Designing a nanobody against RodA

The target is the rod shape-determining protein RodA from Neisseriaceae: MQFNDQTPLAPVAIDSYTAGEIIINQTAYTHNVQLGDNVALFAHASPHDLTLADFQAALHAGAQIILIGTGEKQQFLSPKLAAALSAHGAALECMTTAAACRTYALLASEGRRVWAWLWV

The starting nanobody, numbered sequentially along its chain, is: EVQLVESGGGLVQPGGSLRLSCAASGFTLNGYLYIHWVRRAPGKGEELVARILIGIGATYYADSVKGRFTISADISKNTAYLQMNSLRVEDTAVYYCARQEFGASFSPGFGGADHWGQGTLVTVSS

Structure prediction before any mutation:
């Protein structure tokens, strides 16, 4: 699945995603990636391992949307985590990684402040 | 005035099919909205059955309905749908559609829904 056919102007642009591989700014990643100001790897095995501490950089950067791509099957994270993020001004949105890639691309193209955690 | 009106419920035999509609008025279905289908069976709490992020088309289905139910939306008709196939007695419930803005607030499951329809009864009985 390919999300961006043009040379991106943004610092983080998802080019394509299939299970096990995501291409961002023409670089392939086979591990889980966090998208913010840059691409970073992260080691949490499951979306349920995320805590509020994981989002501190995103909150400091003023992210309005925290987007979680939970892999091939959508999972929902705890309501307590979502409420905590909402209290800091960020909406927690969970979906499959394929859907998250499409959603990220749309939000970024509109200049929305989105940070993403994607299980590849 | 923002409204959601469900229709298409009724009595059906096990193995049968129904299509529920959720007609929206007072707002336009657009790419930044979830539409949820939530059901409430007798003696049970509410269960998120399906949801769709309009525009993107990202969908979720409860395990109990995967492979049997399909959520969709027709933006030109301002209506969301739930196609229910291979119905079982356990699917008997009042089905509600609900609207939730993507990215506006706390949103796990359907807890952030801001408008609900009045519901449509589905009865699956031999």
């Amino acid at each position: 699945m390919q999300f961006n056919d043009q040379t991106p102007l943004a610092p983080v642009a998802i080019d394509s995603y299939t299970a096990g591989e995501i291409i961002i700014n023409q670089t392939a990643y086979t591990h889980n990636v966090q998208l913010g100001d840059n691409v970073a790897l992260f080691a949490h095995a499951s979306p349920h391992d995320l805590t509020l501490a994981d989002f501190q950089a995103a909150l400091h950067a003023g992210a309005q949307i925290i987007l979680i791509g939970t892999g091939e099957k959508q999972q929902f994270l705890s309501p307590k985590l979502a409420a905590a993020l909402s209290a800091h001004g960020a909406a927690l949105e969970c979906m499959t990684t394929a859907a998250a890639c499409r959603t990220y691309a749309l939000l970024a193209s509109e200049g929305r402040r989105v940070w993403a955690w994607l299980w590849v | 005035e923002v409204q959601l009106v469900e229709s298409g419920g009724g009595l059906v035999q096990p193995g049968g099919s129904l299509r529920l509609s959720c007609a929206a008025s007072g707002f336009t279905l657009n790419g930044y909205l979830y539409i949820h289908w939530v059901r409430r069976a007798p003696g049970k709490g509410e269960e998120l059955v399906a949801r769709i992020l309009i525009g993107i088309g990202a969908t979720y289905y409860a395990d109990s309905v995967k492979g049997r139910f399909t959520i969709s939306a027709d933006i030109s008709k301002n209506t969301a749908y739930l196609q229910m196939n291979s119905l079982r007695v356990e699917d008997t419930a009042v089905y509600y559609c609900a609207r939730q803005e993507f990215g506006a607030s706390f949103s796990p499951g359907f807890g952030g829904a801001d408008h609900w329809g009045q519901g449509t009864l589905v009865t699956v009985s031999s």

All structures and outcomes described here are computed predictions, and none has been measured.

The first candidate makes three mutations in the binder's CDR3: E101R, F106W and S107Y. F106 rests against target A83, while E101 and S107 have no steady partner. The candidate is a better predicted binder and becomes the template, the design on which further mutations are made. W106 covers target A82 and A83 and makes a backbone hydrogen bond to S86. R101 only grazes target E93, Y107 finds no lasting contact, and binder P108 leaves target P79. The larger ring plausibly covers this helix better, but the gain belongs to the three mutations together.

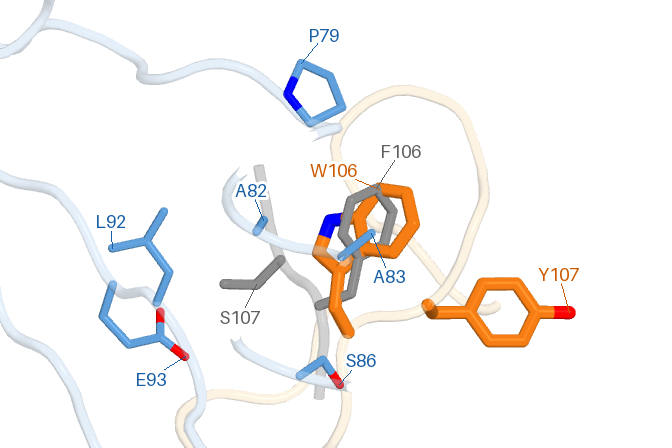
F106W and S107Y near target P79, A82, A83 and S86, with old side chains in gray, new ones in orange and target residues in blue. In every panel, a dashed line is a polar contact in that particular model; the text counts only contacts that most of the models share.

The second candidate combines N30S, I56V and F102L. In the template, N30 has no steady contact, I56 lies against target T103 and L106, and F102 sits among target I65, E93, T103 and L107. This candidate scores far below the template. S30 remains unengaged, V56 shifts to target R102 with packing and a backbone hydrogen bond, and L102 keeps only E93 and L107. The salt bridge from binder D63 to target K73 also disappears. Shrinking two hydrophobic side chains probably leaves the surface around T103 poorly covered.

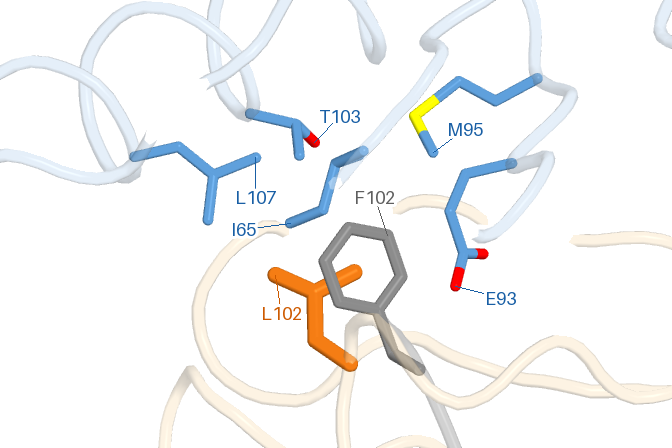
F102L among target I65, E93, M95, T103 and L107.

The third candidate carries Y34R alone. This CDR1 tyrosine lies against target E93, a strand residue, and hydrogen bonds to it. By the model, the mutant is much less likely to bind. It cannot be placed reliably on the target, so its contacts are unknown. Arginine might seem a natural partner for glutamate, but opposite charge apparently cannot replace the shape and hydrogen-bond geometry of tyrosine.

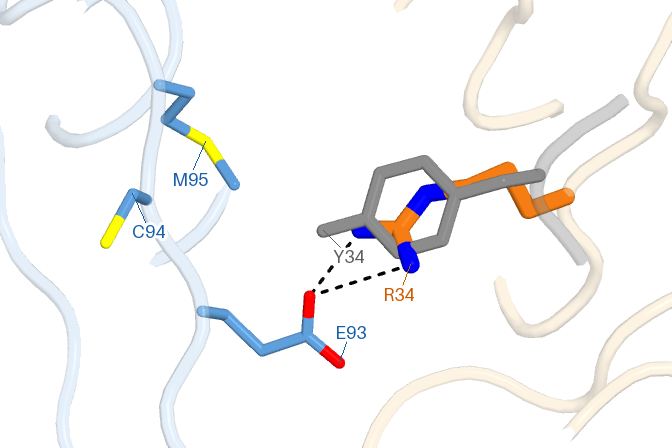
Y34R beside target E93, C94 and M95.

The fourth candidate brings together Y34F, F102N and G103F. All three original residues meet target E93: Y34 and the G103 backbone hydrogen bond to it, and F102 touches it along with I65, T103 and L107. The result is a far poorer predicted binder, with no dependable binding geometry. Removing a hydroxyl, making a hydrophobic position polar and adding bulk at a glycine could each contribute.

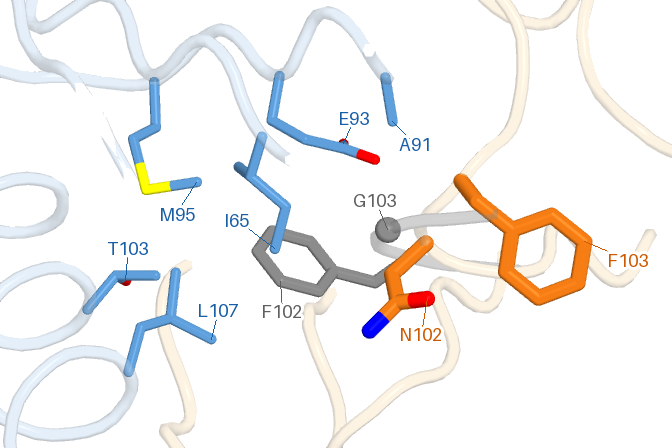
F102N and G103F, laid onto the template's pose, near target I65, A91, E93, T103 and L107.

The fifth candidate takes F102L by itself, replacing the ring that contacts target I65, E93, T103 and L107. It is expected to be a weaker binder than the template. L102 keeps all of these partners except I65. Elsewhere, binder I56 trades target L106 for A99, binder S105 gains a hydrogen bond to target S86, binder Y32 loses target L107, and the D63 salt bridge is lost. Leucine preserves the hydrophobic character but seems too small to span this patch between strands and helix.

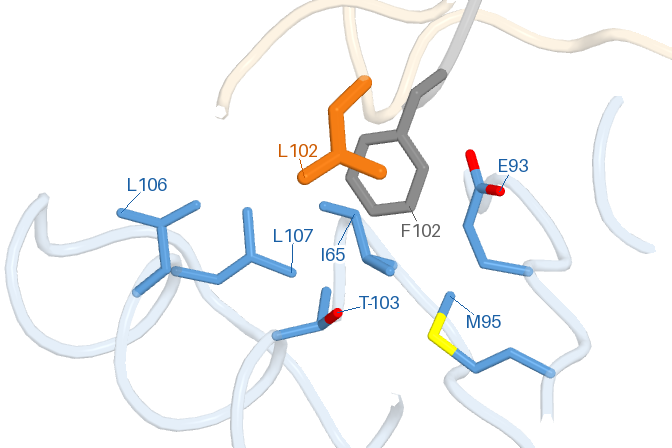
F102L with target I65, E93, T103, L106 and L107.

The sixth candidate contains Y32R, A58G and G103L. Y32 touches target L107 and E110 and hydrogen bonds to the latter, A58 brushes target A99 and R102, and the G103 backbone bonds to target E93. These mutations are predicted to destabilize the complex greatly, and no reliable arrangement emerges. One possible cause is that leucine crowds the backbone's approach to E93, though the other two mutations may share the blame.

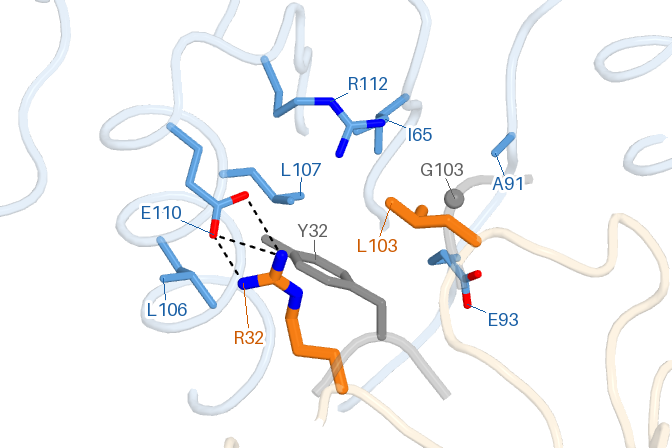
G103L and Y32R near target A91, E93, L107, E110 and R112.

The seventh candidate, Y34F, removes only the hydroxyl from the tyrosine that contacts and hydrogen bonds to target E93. It scores far below the template, and the model cannot settle on how it would bind. Since the ring is retained, the hydrogen bond to E93 is probably central to this interface. This mutation alone could account for the fourth candidate's result.

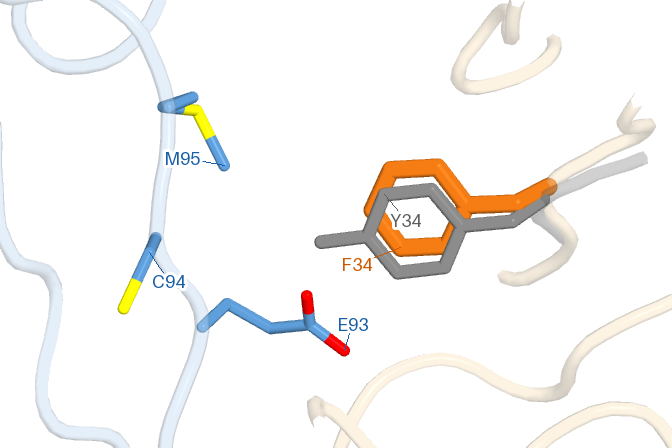
Y34F next to target E93, C94 and M95.

The eighth candidate introduces L53D in CDR2, where leucine makes only light contact with target M95 and T103. It is expected to be a much weaker binder, and its position on the target is uncertain. A likely explanation is the cost of stripping water from a carboxylate beside methionine without a compensating partner. Even a lightly engaged position can have strict chemical requirements.

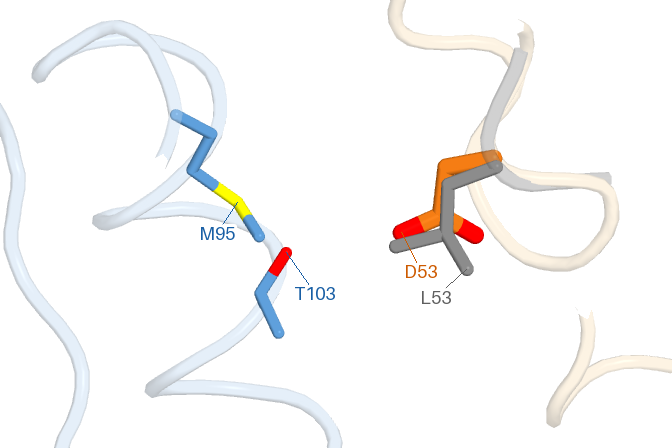
L53D, laid onto the template's pose, beside target M95 and T103.

The ninth candidate is Y32K, which replaces the tyrosine that lies against target L107 and E110 and hydrogen bonds to E110. It scores about level with the template, which stays in place. K32 loses those contacts and sits near the like charge of target R112. That this costs so little suggests that the tyrosine's interactions contribute little overall.

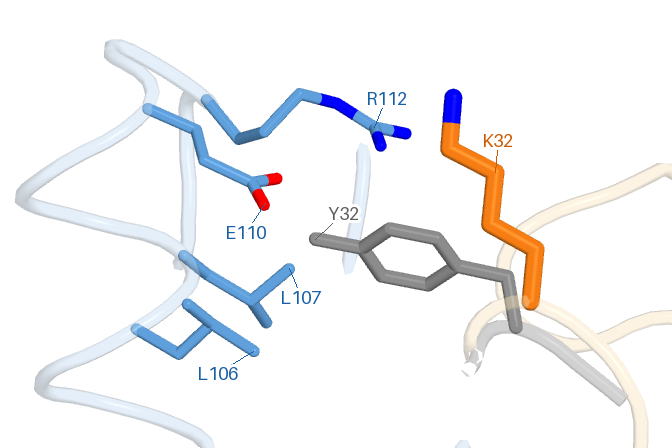
Y32K near target L106, L107, E110 and R112.

The tenth candidate combines A58D, F102L and W106F. A58 skims target A99 and R102, F102 contacts target I65, E93, T103 and L107, and W106 covers target A82 and A83 with a backbone bond to S86. This is a poorer predicted binder. D58 meets target M95 and A99 and hydrogen bonds to T96, including its backbone. However, L102 loses I65, and F106 touches A83 and S86 without the A82 contact or the hydrogen bond. Binder L53 gains target M95, and binder I56 exchanges target L106 for A99 and R102, while binder Y32 loses target L107 and the D63 salt bridge breaks. The added contacts evidently do not outweigh the losses, and F102L is already unfavorable alone.

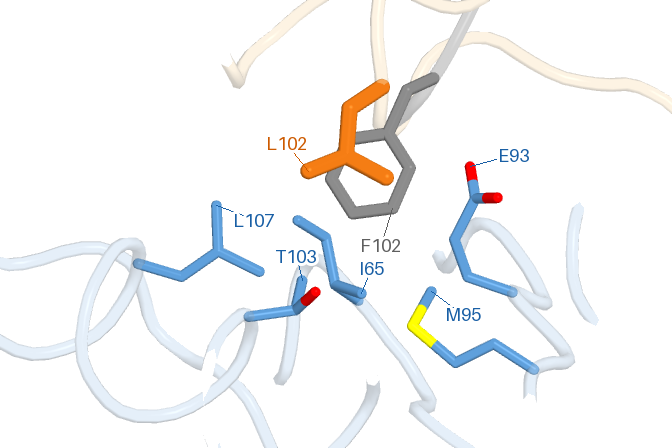
F102L surrounded by target I65, E93, M95, T103 and L107.

The eleventh candidate carries L53A, I56Y and F102M. L53 lightly touches target M95 and T103, I56 rests on target T103 and L106, and F102 spans target I65, E93, T103 and L107. The model finds it far less likely to bind and gives no trustworthy placement. Reshaping three side chains around T103 may spoil the hydrophobic fit, but their effects cannot be separated.

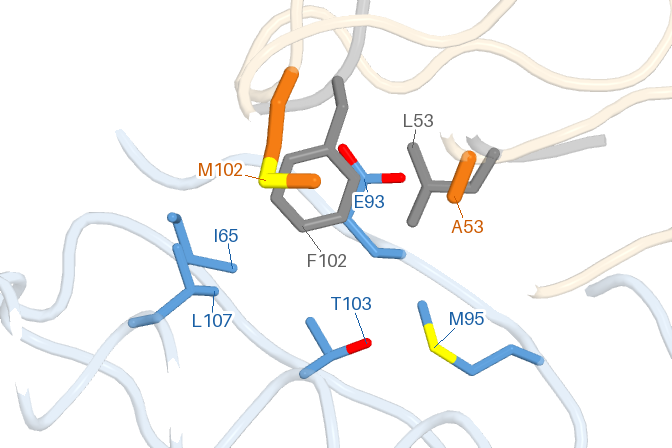
F102M and L53A near target I65, E93, M95, T103 and L107.

The twelfth candidate is Y32L, again replacing the tyrosine that meets target L107 and E110. It scores above the template and takes its place, so L32 is carried forward. L32 lies against target L106, while binder I56 gives up L106 and binder L53 settles onto target M95. A compact hydrophobic side chain seems to suit this helix face, and as with Y32K, the hydrogen bond to E110 appears dispensable.

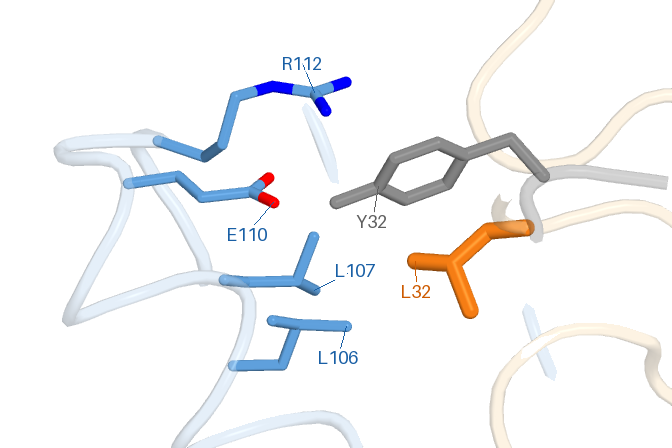
Y32L beside target L106, L107, E110 and R112.

The thirteenth candidate makes G103K in the new template, at the glycine whose backbone hydrogen bonds to target E93. The mutation is predicted to destabilize the complex severely, leaving no well-defined binding mode. Although lysine could in principle pair with E93, the loop probably needs glycine's small size or its unusual backbone angles. That reading also fits the candidates containing G103F and G103L.

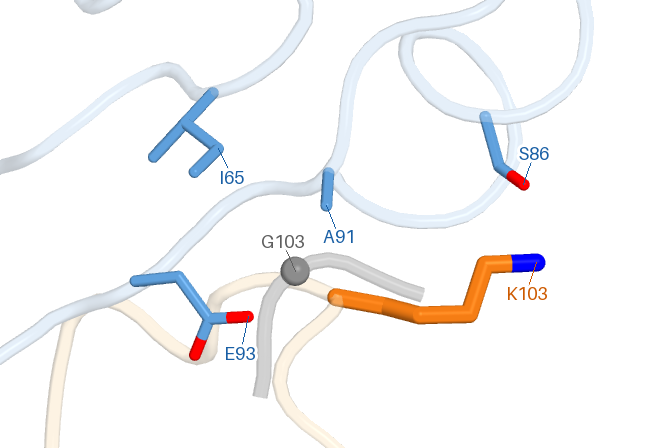
G103K, laid onto the template's pose, near target I65, S86, A91 and E93.

The fourteenth candidate reverses a CDR2 charge with R51E. R51 hydrogen bonds to target Q74 and to the backbone of target C94. The mutant is a much poorer predicted binder. E51 only grazes target Q74 and F76, although binder F102 picks up a contact with target I65 that the current template lacks. Glutamate is shorter than arginine and cannot donate hydrogen bonds from its charged side chain, which probably explains the loss of both links.

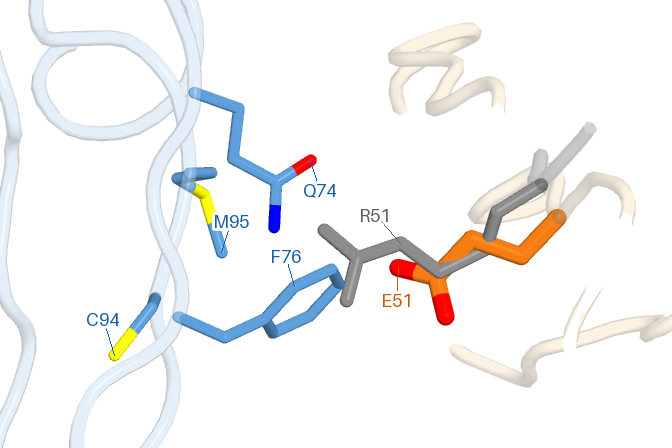
R51E with target Q74, F76, C94 and M95.

The fifteenth candidate combines L32Y, Y34V and A58K. L32 contacts target L106, Y34 lies against and bonds to target E93, and A58 just reaches target A99 and R102. It scores far below the template and cannot be positioned with confidence. Loss of the Y34 hydroxyl is the leading suspect, though L32Y undoes an earlier gain and K58 might be repelled by R102.

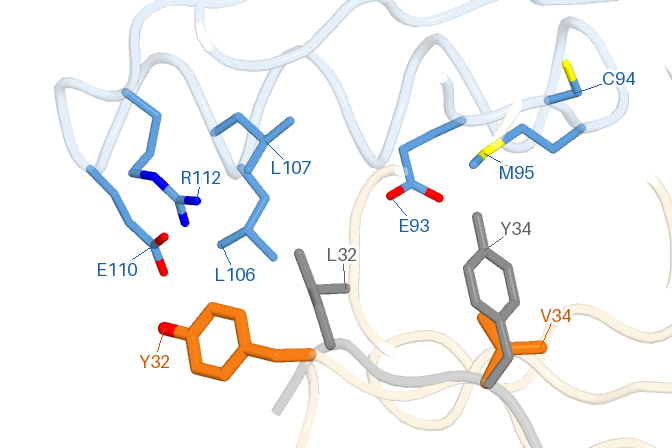
L32Y and Y34V, laid onto the template's pose, near target E93, M95, L106, L107 and E110.

The best design overall is the twelfth candidate, which carries Y32L, E101R, F106W and S107Y. It is a far better predicted binder than the start, and its interface is modelled with confidence.

Its sequence is: EVQLVESGGGLVQPGGSLRLSCAASGFTLNGLLYIHWVRRAPGKGEELVARILIGIGATYYADSVKGRFTISADISKNTAYLQMNSLRVEDTAVYYCARQRFGASWYPGFGGADHWGQGTLVTVSS

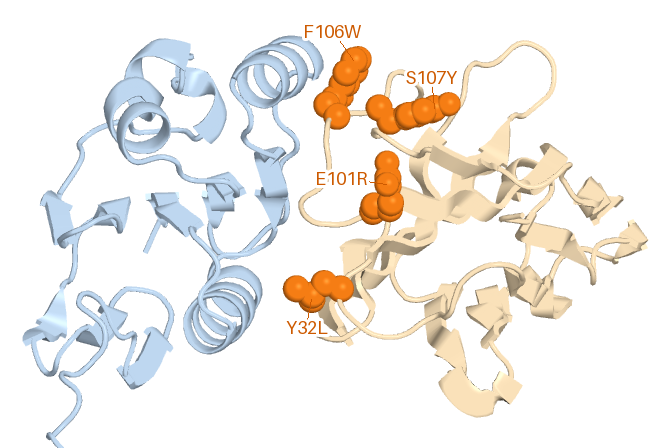
The whole final complex, with the target in pale blue, the binder in pale orange and the side chains that differ from the start as orange spheres.

The predictions favor a binder built around target E93, with tyrosine at binder position 34 to supply a hydroxyl and glycine at 103 to offer its backbone. The neighboring hydrophobic surface is best served by phenylalanine at 102 against target T103 and L107, leucine at 53 against target M95, and leucine at 32 against target L106. Arginine at 51 is favored for its bonds to target Q74 and C94. Tryptophan at 106 appears to suit target A82 and A83, and isoleucine at 56 rests on target R102, though neither position is varied alone. Binder L48 and Y60 on target F76, and binder D63 paired with target K73, complete the interface but are untested.

The predictions argue against removing the hydroxyl at 34, adding a bulky side chain at 103, shrinking the ring at 102, or placing an acidic residue at 51 or 53. Positive charge at 34 or 103 is no substitute for the modelled hydrogen bonds to target E93.